User: The target is a bacterial transcription activator effector binding domain-containing protein.

Target sequence: MNAKEPHRRVVADQHIISVNRRVSVDGLDEFIDEAMNGMARLLEGNGYPFVIYHDGLTVDSPGTVEVCQPIDPDFGRRLELPEGIIRRVEPEHVEAWVTVSRAELAFPEIDEIYAGLDADLTDRGWQRNGAPREVYWGEWNDAAIDDPTCDVCFPVVPYPDEM

Starting nanobody, numbered sequentially along the chain: EVQLVESGGGVVQPGGSLRLSCAASGFTFSRHDMYWYRQAAGIERELIASIIDDDYTKYVDSVKGRFTISRDNSENTMYLQMNSLRAEDTGLYYCASFPQYGASSGLELFYWGQGTLVTVSS

Predicted starting complex, target first:
Amino acid sequence: MNAKEPHRRVVADQHIISVNRRVSVDGLDEFIDEAMNGMARLLEGNGYPFVIYHDGLTVDSPGTVEVCQPIDPDFGRRLELPEGIIRRVEPEHVEAWVTVSRAELAFPEIDEIYAGLDADLTDRGWQRNGAPREVYWGEWNDAAIDDPTCDVCFPVVPYPDEM
Amino acid sequence: EVQLVESGGGVVQPGGSLRLSCAASGFTFSRHDMYWYRQAAGIERELIASIIDDDYTKYVDSVKGRFTISRDNSENTMYLQMNSLRAEDTGLYYCASFPQYGASSGLELFYWGQGTLVTVSS
């Protein structure tokens, strides 16, 4: 019951708009909400928003967090973007992922989720190859707290066999 | 500047009650999950109660039914009502907060108070 089995998937190139910022823990949730709401007011997206945690974030050290919205490449090209919002391609990758509820994103469950992902990858001969991300496909504010709402993900590659 | 300030600790007889408060500032209180930890002498801190979002509460078995966590977002304050206190509840009680969005987990994302002492003795 408590052990979640991770899955792997190929994620194709995604055309996105995004906002990134170095943020501290005390401002993290406001930044993500503001960025998602701001991008939603600009356009109807083509896919689920996701957040990339590019480097370590602690109460003592800000980290770079990027809030991303997939878009139709043709539609997004015609749109003039406000300052601070960029267009880019998130490149194709393989990722490990597990679906979680809001309750599972809370401490201490989220710590166990990441530990389980890492242990499963090591057991299967894979390792992390990029920053973790959260894909918000569900009805975050409306879902019951135990209902699935989000994927926790990170890019992976097979262990190198050279020494 | 983030601050978490606990109050309400003291000396109480077994079977007694105390109400702890944690006053928060320096962040948007309603956007953080809130936690109570306790630490007895010579032991690591133990998570004893949490309130996720506004009202999803969890408790460790040893306090379930005796302790009640709550929060008042308009006052930026979390509470712990402790009833039927036992000697084993003696310790330093810490308030802690954790952001509601979090892909990178761990105690390094927690803001901590300095603690308030609860002593249960006859």
């Amino acid at each position: 019951m408590n052990a979640k089995e991770p899955h792997r998937r190929v994620v194709a190139d995604q055309h996105i708009i995004s906002v990134n910022r170095r943020v501290s823990v005390d401002g993290l949730d406001e930044f993500i909400d503001e960025a998602m709401n701001g991008m939603a007011r600009l356009l109807e997206g083509n896919g689920y928003p996701f957040v990339i945690y590019h480097d370590g974030l602690t109460v003592d050290s800000p980290g770079t967090v990027e809030v991303c919205q997939p878009i139709d490449p043709d539609f997004g090209r015609r749109l003039e973007l406000p300052e601070g919002i960029i267009r880019r391609v998130e490149p194709e990758h393989v990722e490990a992922w597990v679906t979680v509820s809001r309750a599972e994103l809370a401490f201490p469950e989220i710590d166990e989720i990441y530990a389980g992902l890492d242990a499963d990858l090591t057991d299967r001969g894979w390792q992390r190859n990029g920053a973790p991300r959260e894909v918000y496909w569900g009805e975050w504010n409306d879902a019951a707290i135990d209902d699935p709402t989000c994927d926790v993900c990170f890019p992976v590659v097979p262990y190198p066999d050279e020494m | 500047e983030v601050q978490l300030v606990e109050s309400g600790g003291g000396v109480v007889q077994p079977g007694g009650s105390l109400r702890l408060s944690c006053a928060a500032s320096g962040f948007t209180f309603s956007r953080h999950d809130m936690y109570w930890y306790r630490q007895a002498a010579g032991i690591e801190r133990e998570l004893i109660a949490s309130i996720i979002d506004d009202d999803y509460t969890k408790y460790v078995d040893s306090v379930k039914g005796r302790f009640t966590i709550s929060r008042d977002n308009s006052e930026n304050t979390m509470y712990l009502q402790m009833n039927s206190l036992r000697a084993e509840d003696t310790g330093l009680y810490y308030c802690a907060s954790f952001p509601q969005y979090g892909a990178s987990s761990g105690l390094e994302l927690f803001y901590w108070g300095q603690g308030t002492l609860v002593t249960v003795s006859s």

Expert: All structures and outcomes here are computed predictions, untested by experiment.

User: In the first round, does changing the binder's isoleucine 52 to leucine make a better binder?

Expert: No, it is predicted to be a far poorer one. Ile52, in CDR2, rests against the target's Ala106 and Ile145. The variant cannot be placed reliably on the target, so a need for isoleucine's particular shape is only an inference.

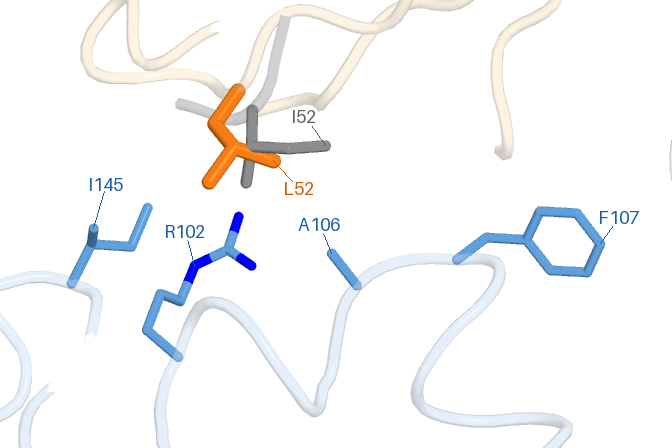
Isoleucine 52 (gray) to leucine (orange), overlaid on the earlier pose, with target Ala106 and Ile145 (blue). These views use one predicted model apiece and draw its polar contacts as dashes; a bond that most other predictions lack is treated as absent in the text.

User: Does glutamine 100 to lysine improve, impair or maintain binding?

Expert: It improves predicted binding and is carried forward. In CDR3, Gln100 makes a backbone hydrogen bond to target Asp29 and touches target Arg102. Lysine only grazes them, and binder Tyr101 loses its hold on target Asp33. The contacts don't explain the gain, though positive charge may suit this acidic region.

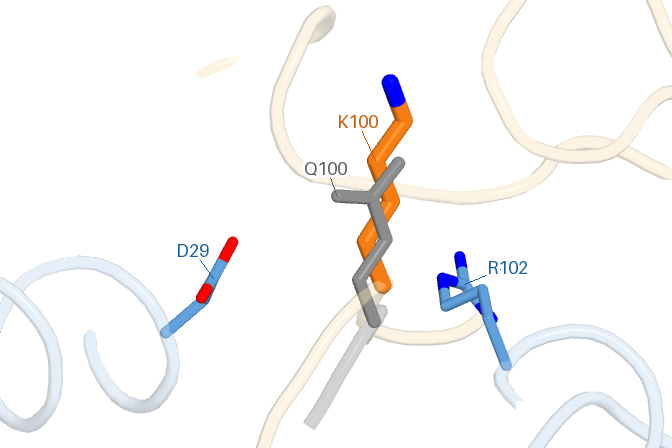
Glutamine 100 to lysine, with target Asp29 and Arg102.

User: What is the consequence of alanine 103 to phenylalanine with tyrosine 111 to glutamate?

Expert: Greatly reduced binding is predicted. In CDR3, Ala103 skims target Tyr53 and Glu134, while Tyr111 lies against target Val25, Asp26 and Val59. No dependable complex emerges for the variant. Phenylalanine may be too bulky, or glutamate may be repelled by Asp26.

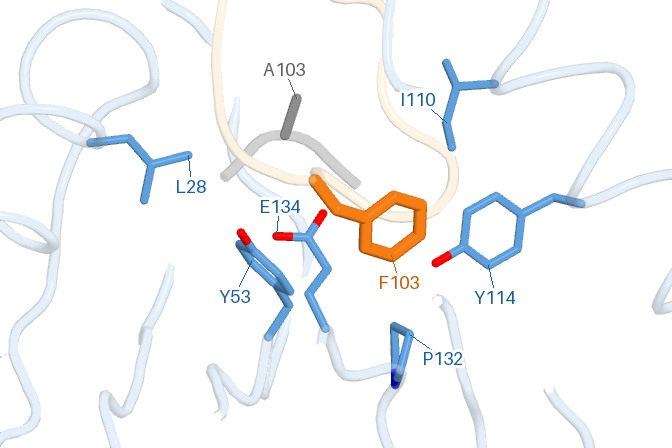
Alanine 103 to phenylalanine, with target Tyr53, Ile110 and Glu134.

User: What is your best estimate for phenylalanine 98 to leucine with alanine 103 to arginine?

Expert: Binding weakens sharply, by this estimate. Leu98 keeps the CDR3 contact with target Phe107. Arg103 brushes target Tyr53, Ile110, Glu134 and their neighbours without forming a salt bridge, and binder Val2 and Phe27 leave target Asp26. A poorly accommodated arginine is plausible, but either substitution could be responsible.

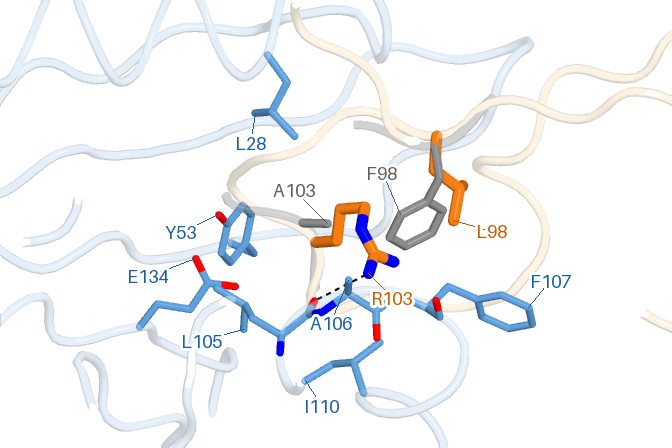
Alanine 103 to arginine and phenylalanine 98 to leucine, with target Phe107 and Ile110.

User: Might tyrosine 101 to arginine with serine 105 to alanine bind more poorly?

Expert: No, it is expected to bind far better, and both CDR3 substitutions join Lys100 in the best design so far. Tyr101 touches target Asp29 and Trp140. Arginine forms salt bridges with Asp29 and Asp33, hydrogen-bonds to the Asp29 backbone and lies against Ile32, Tyr136 and Trp140. Its long, charged side chain seems suited to an acidic helix beside aromatic rings.

Ala105 trades serine's contacts with target Ile110 and Asp111 for Tyr53, while binder Ser104 gains hydrogen bonds to target Tyr114 and Glu134. Neither substitution can take sole credit.

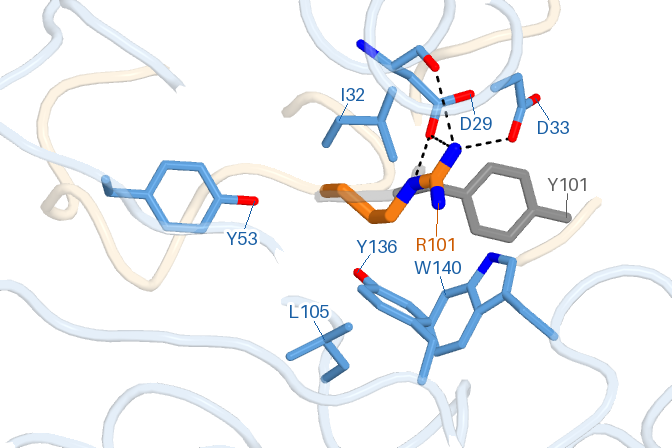
Tyrosine 101 to arginine, with target Asp29, Asp33, Tyr136 and Trp140.

User: Is binding preserved with arginine 101 to tyrosine and leucine 109 to threonine?

Expert: No, predicted binding is much reduced. Tyrosine hydrogen-bonds to target Trp140 but cannot replace the salt bridges, and binder Arg31 also loses its bridge to target Asp33. Further along CDR3, Thr109 keeps leucine's contact with target Leu57 and swaps Thr58 for Val25. Lost charge pairing and a less hydrophobic side chain may both matter.

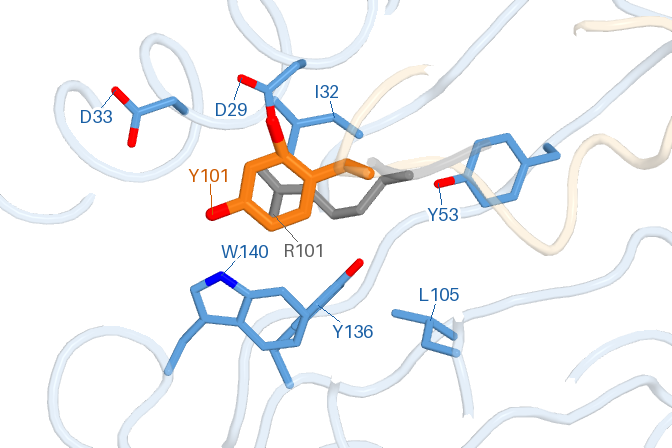
Arginine 101 to tyrosine, with target Asp29, Asp33 and Trp140.

User: Does serine 104 to arginine beat the best design so far?

Expert: No, it is a far poorer binder in the prediction. Ser104 nestles among target Tyr53, Tyr114 and Glu134, hydrogen-bonding to the last two. Arginine retains only Tyr53, and nearby CDR3 residues lose contacts too. Although Glu134 offers an opposite charge, the site appears to prefer a small hydroxyl-bearing residue.

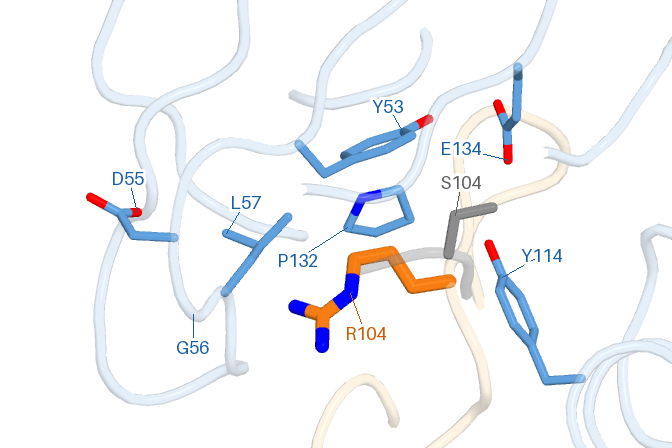
Serine 104 to arginine, with target Tyr53, Tyr114 and Glu134.

User: Would arginine 31 to lysine with alanine 105 to leucine improve, impair or maintain binding?

Expert: It is predicted to impair binding severely. Arg31, in CDR1, forms salt bridges with target Asp29 and Asp33, and lysine keeps neither despite its matching charge. Leu105 adds target Leu57 to the Tyr53 contact, while binder Arg101 loses its hydrogen bond to the Asp29 backbone. Arginine's broad charged tip may be needed, or leucine may displace the loop.

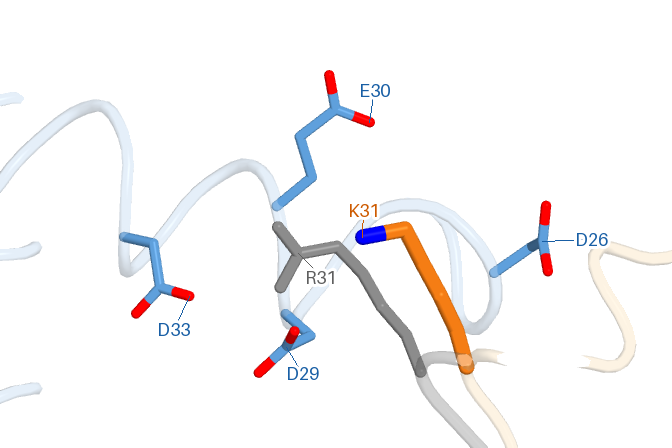
Arginine 31 to lysine, with target Asp29, Glu30 and Asp33.

User: How would you summarise arginine 101 to alanine with tyrosine 111 to lysine?

Expert: Much reduced binding, as modelled. Ala101 touches target Leu28 and Asp29 but gives up the salt bridges and aromatic contacts. Lys111 finds no stable partner where tyrosine meets target Val25 and Val59. The binder also shifts on the target, perhaps because two supports go at once.

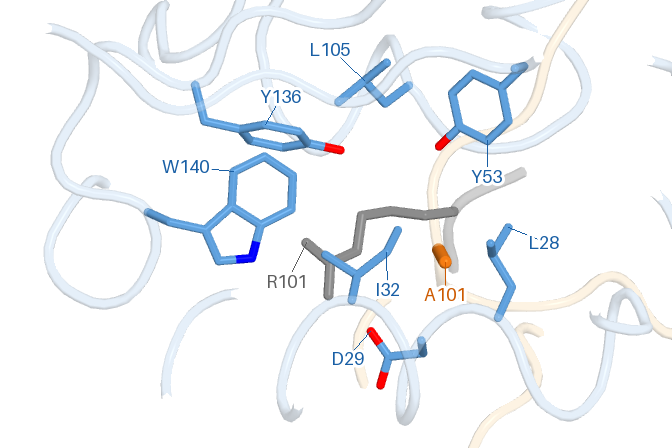
Arginine 101 to alanine, with target Leu28, Asp29 and Trp140.

User: Does arginine 101 to tyrosine with serine 104 to leucine strengthen, weaken or preserve binding?

Expert: It weakens it greatly, by this estimate. Tyr101 still meets target Ile32, Tyr136 and Trp140, but without salt bridges. Leu104 touches target Tyr53 and Leu57, giving up serine's hydrogen bonds to Tyr114 and Glu134. Nonpolar contact apparently cannot make up for these polar interactions.

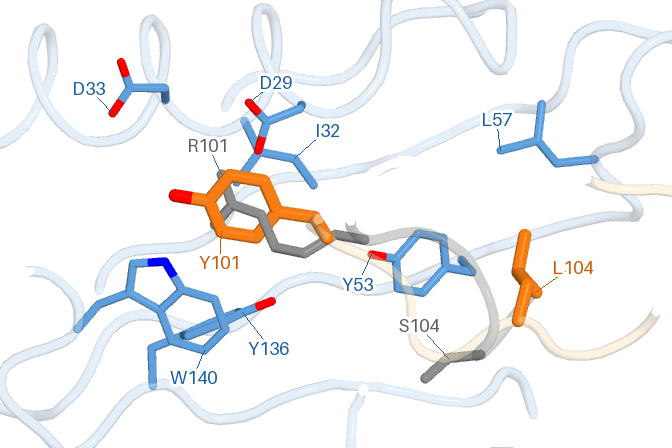
Arginine 101 to tyrosine and serine 104 to leucine, with target Asp29, Tyr53 and Leu57.

User: Might arginine 31 to asparagine with serine 104 to leucine bind more poorly?

Expert: Yes, far poorer binding is expected. Short, neutral Asn31 loses the salt bridges to target Asp29 and Asp33. Leu104 stays against target Tyr53, Tyr114 and Glu134 and adds Pro132, but its side chain cannot hydrogen-bond. Either loss could account for the drop.

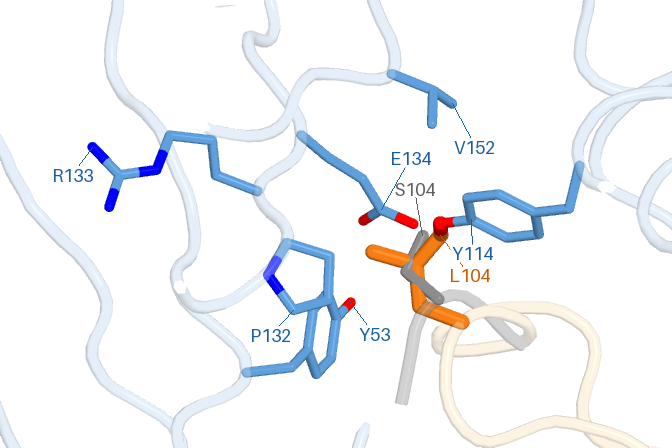
Serine 104 to leucine, with target Tyr53, Tyr114, Pro132 and Glu134.

User: Is binding preserved with phenylalanine 27 to histidine?

Expert: Yes, predicted binding is essentially preserved, and the best design so far keeps Phe27. This CDR1 residue leans on target Asp26, which histidine hardly reaches. Binder Val2, Thr28 and Tyr111 pick up contacts with that aspartate, which may compensate.

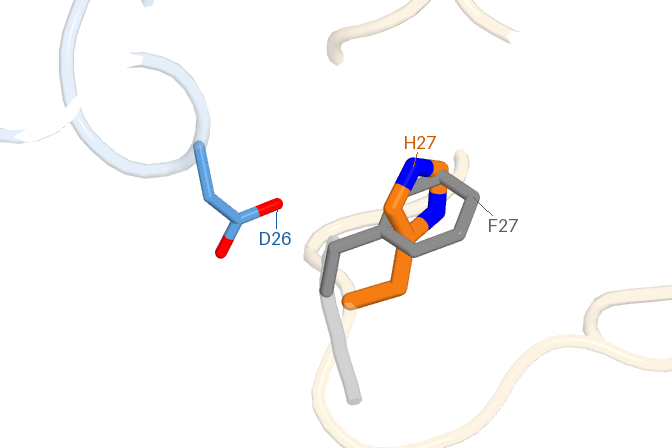
Phenylalanine 27 to histidine, with target Asp26.

User: Does tyrosine 35 to leucine give a better binder?

Expert: Yes, it is predicted to be better, and Leu35 is carried forward. Tyr35, in CDR1, touches target Phe107 and hydrogen-bonds to its backbone, whereas leucine makes only glancing contact. However, the binder's framework Leu47 now meets Phe107, and its Ile52 gains target Ala103 and Ile145. The smaller side chain may let these neighbours settle closer.

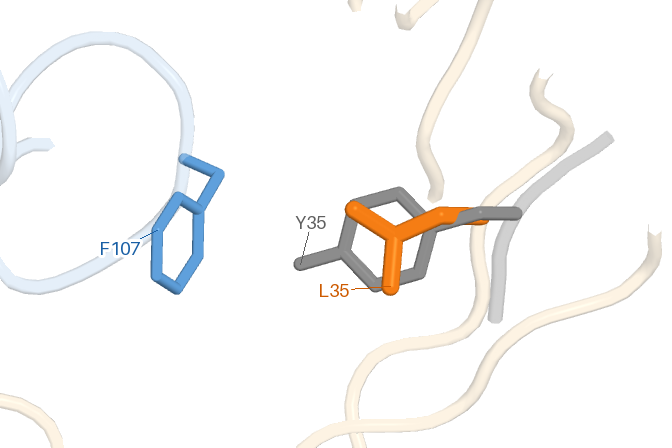
Tyrosine 35 to leucine, with target Phe107.

User: With Leu35 in place, how does arginine 101 to tyrosine with serine 104 to leucine affect binding?

Expert: It is predicted to impair it heavily. Tyr101 hydrogen-bonds to target Asp29 and Asp33 in place of the salt bridges. Leu104 touches target Tyr53 and Pro132 but loses Tyr114 and Glu134. As in the earlier round with this pair, the two effects cannot be separated.

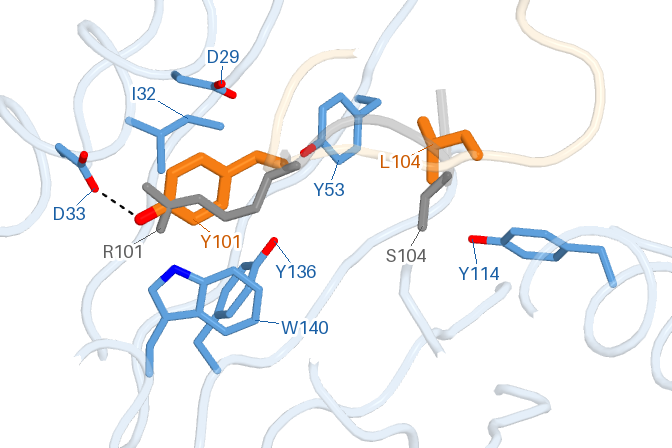
Arginine 101 to tyrosine and serine 104 to leucine, with target Asp29, Asp33 and Tyr114.

User: What does leucine 109 to valine do to binding?

Expert: It reduces computed binding. Both side chains contact target Val25 and Leu57, but binder Leu47 loses target Phe107, and binder Ile52 loses target Ala103. The local contacts don't explain the result, though the shorter valine may fill the space less well.

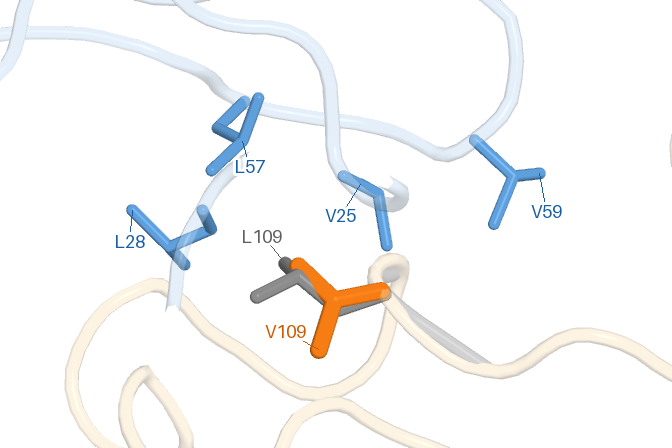
Leucine 109 to valine, with target Val25 and Leu57.

User: What is your estimate for phenylalanine 110 to isoleucine?

Expert: Binding weakens, by this estimate. Either residue at this CDR3 position touches target Phe107, and the variant even adds contacts elsewhere, so the cause is unclear. One aromatic ring may fit against another better than a branched chain does.

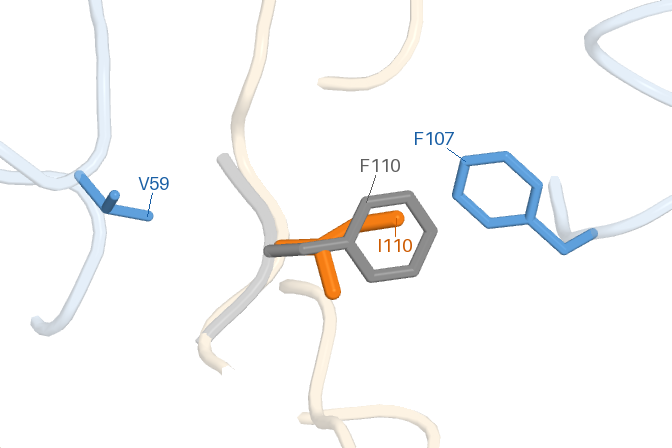
Phenylalanine 110 to isoleucine, with target Val59 and Phe107.

User: Might lysine 58 to phenylalanine with alanine 103 to leucine bind more poorly?

Expert: Yes, much poorer binding is expected. Lys58, in CDR2, forms a salt bridge with target Glu109 and hydrogen-bonds to the target backbone at Ala103 and Phe107. Phenylalanine only rests on Pro108. Binder Leu103 keeps target Ile110 and adds contacts including Leu105, Ala106 and Phe107. These may fail to offset the lost lysine, or may themselves reflect crowding.

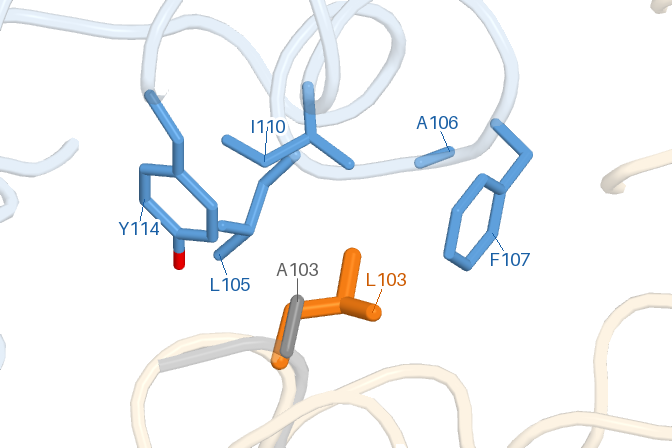
Alanine 103 to leucine, with target Leu105, Ala106, Phe107 and Ile110.

User: Is binding preserved with alanine 103 to tyrosine and leucine 109 to lysine?

Expert: No, predicted binding falls steeply. Tyr103 extends beyond target Ile110 to Leu105, Ala106 and Phe107. Lys109 abandons target Val25 and Leu57 and scarcely reaches Val59. A charge probably suits that hydrophobic patch poorly, and tyrosine's bulk may add to the cost.

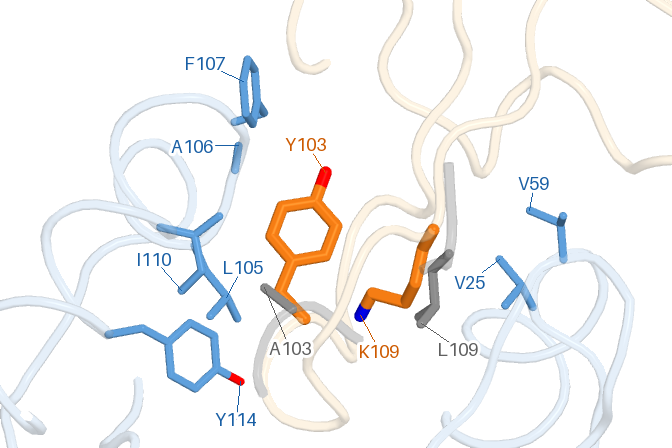
Alanine 103 to tyrosine and leucine 109 to lysine, with target Val25, Val59, Phe107 and Ile110.

User: Which design is best overall?

Expert: It combines tyrosine 35 to leucine, glutamine 100 to lysine, tyrosine 101 to arginine and serine 105 to alanine. It is predicted to bind far better than the start, with a confidently modelled interface.

Its sequence: EVQLVESGGGVVQPGGSLRLSCAASGFTFSRHDMLWYRQAAGIERELIASIIDDDYTKYVDSVKGRFTISRDNSENTMYLQMNSLRAEDTGLYYCASFPKRGASAGLELFYWGQGTLVTVSS

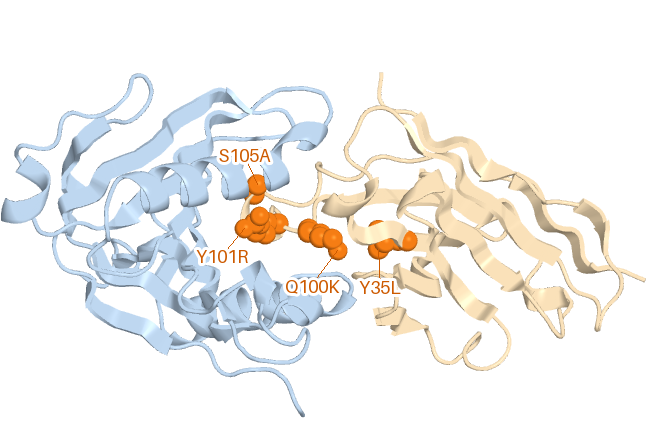
The final complex, with the target pale blue, the binder pale orange and the changed side chains as orange spheres.

User: What does this target want from a binder?

Expert: The predictions favor arginines at binder positions 31 and 101, paired with target Asp29 and Asp33, and lysine at 58, paired with target Glu109, though these are only varied alongside other substitutions. They favor small residues at 103 to 105, especially Ser104 with its hydrogen bonds to target Tyr114 and Glu134. Lys100 and Leu35 are preferred despite little direct contact.

Hydrophobic shape matters too. The favored design sets Phe98 and Phe110 against target Phe107, Ile52 against target Ala106 and Ile145, and Leu109 and Tyr111 on the target patch of Val25, Leu57 and Val59. The predictions argue against bulk at binder positions 103 and 104, charge at 109 or 111, and losing the salt bridges. Even conservative substitutions at 52, 109 and 110 lower predicted binding.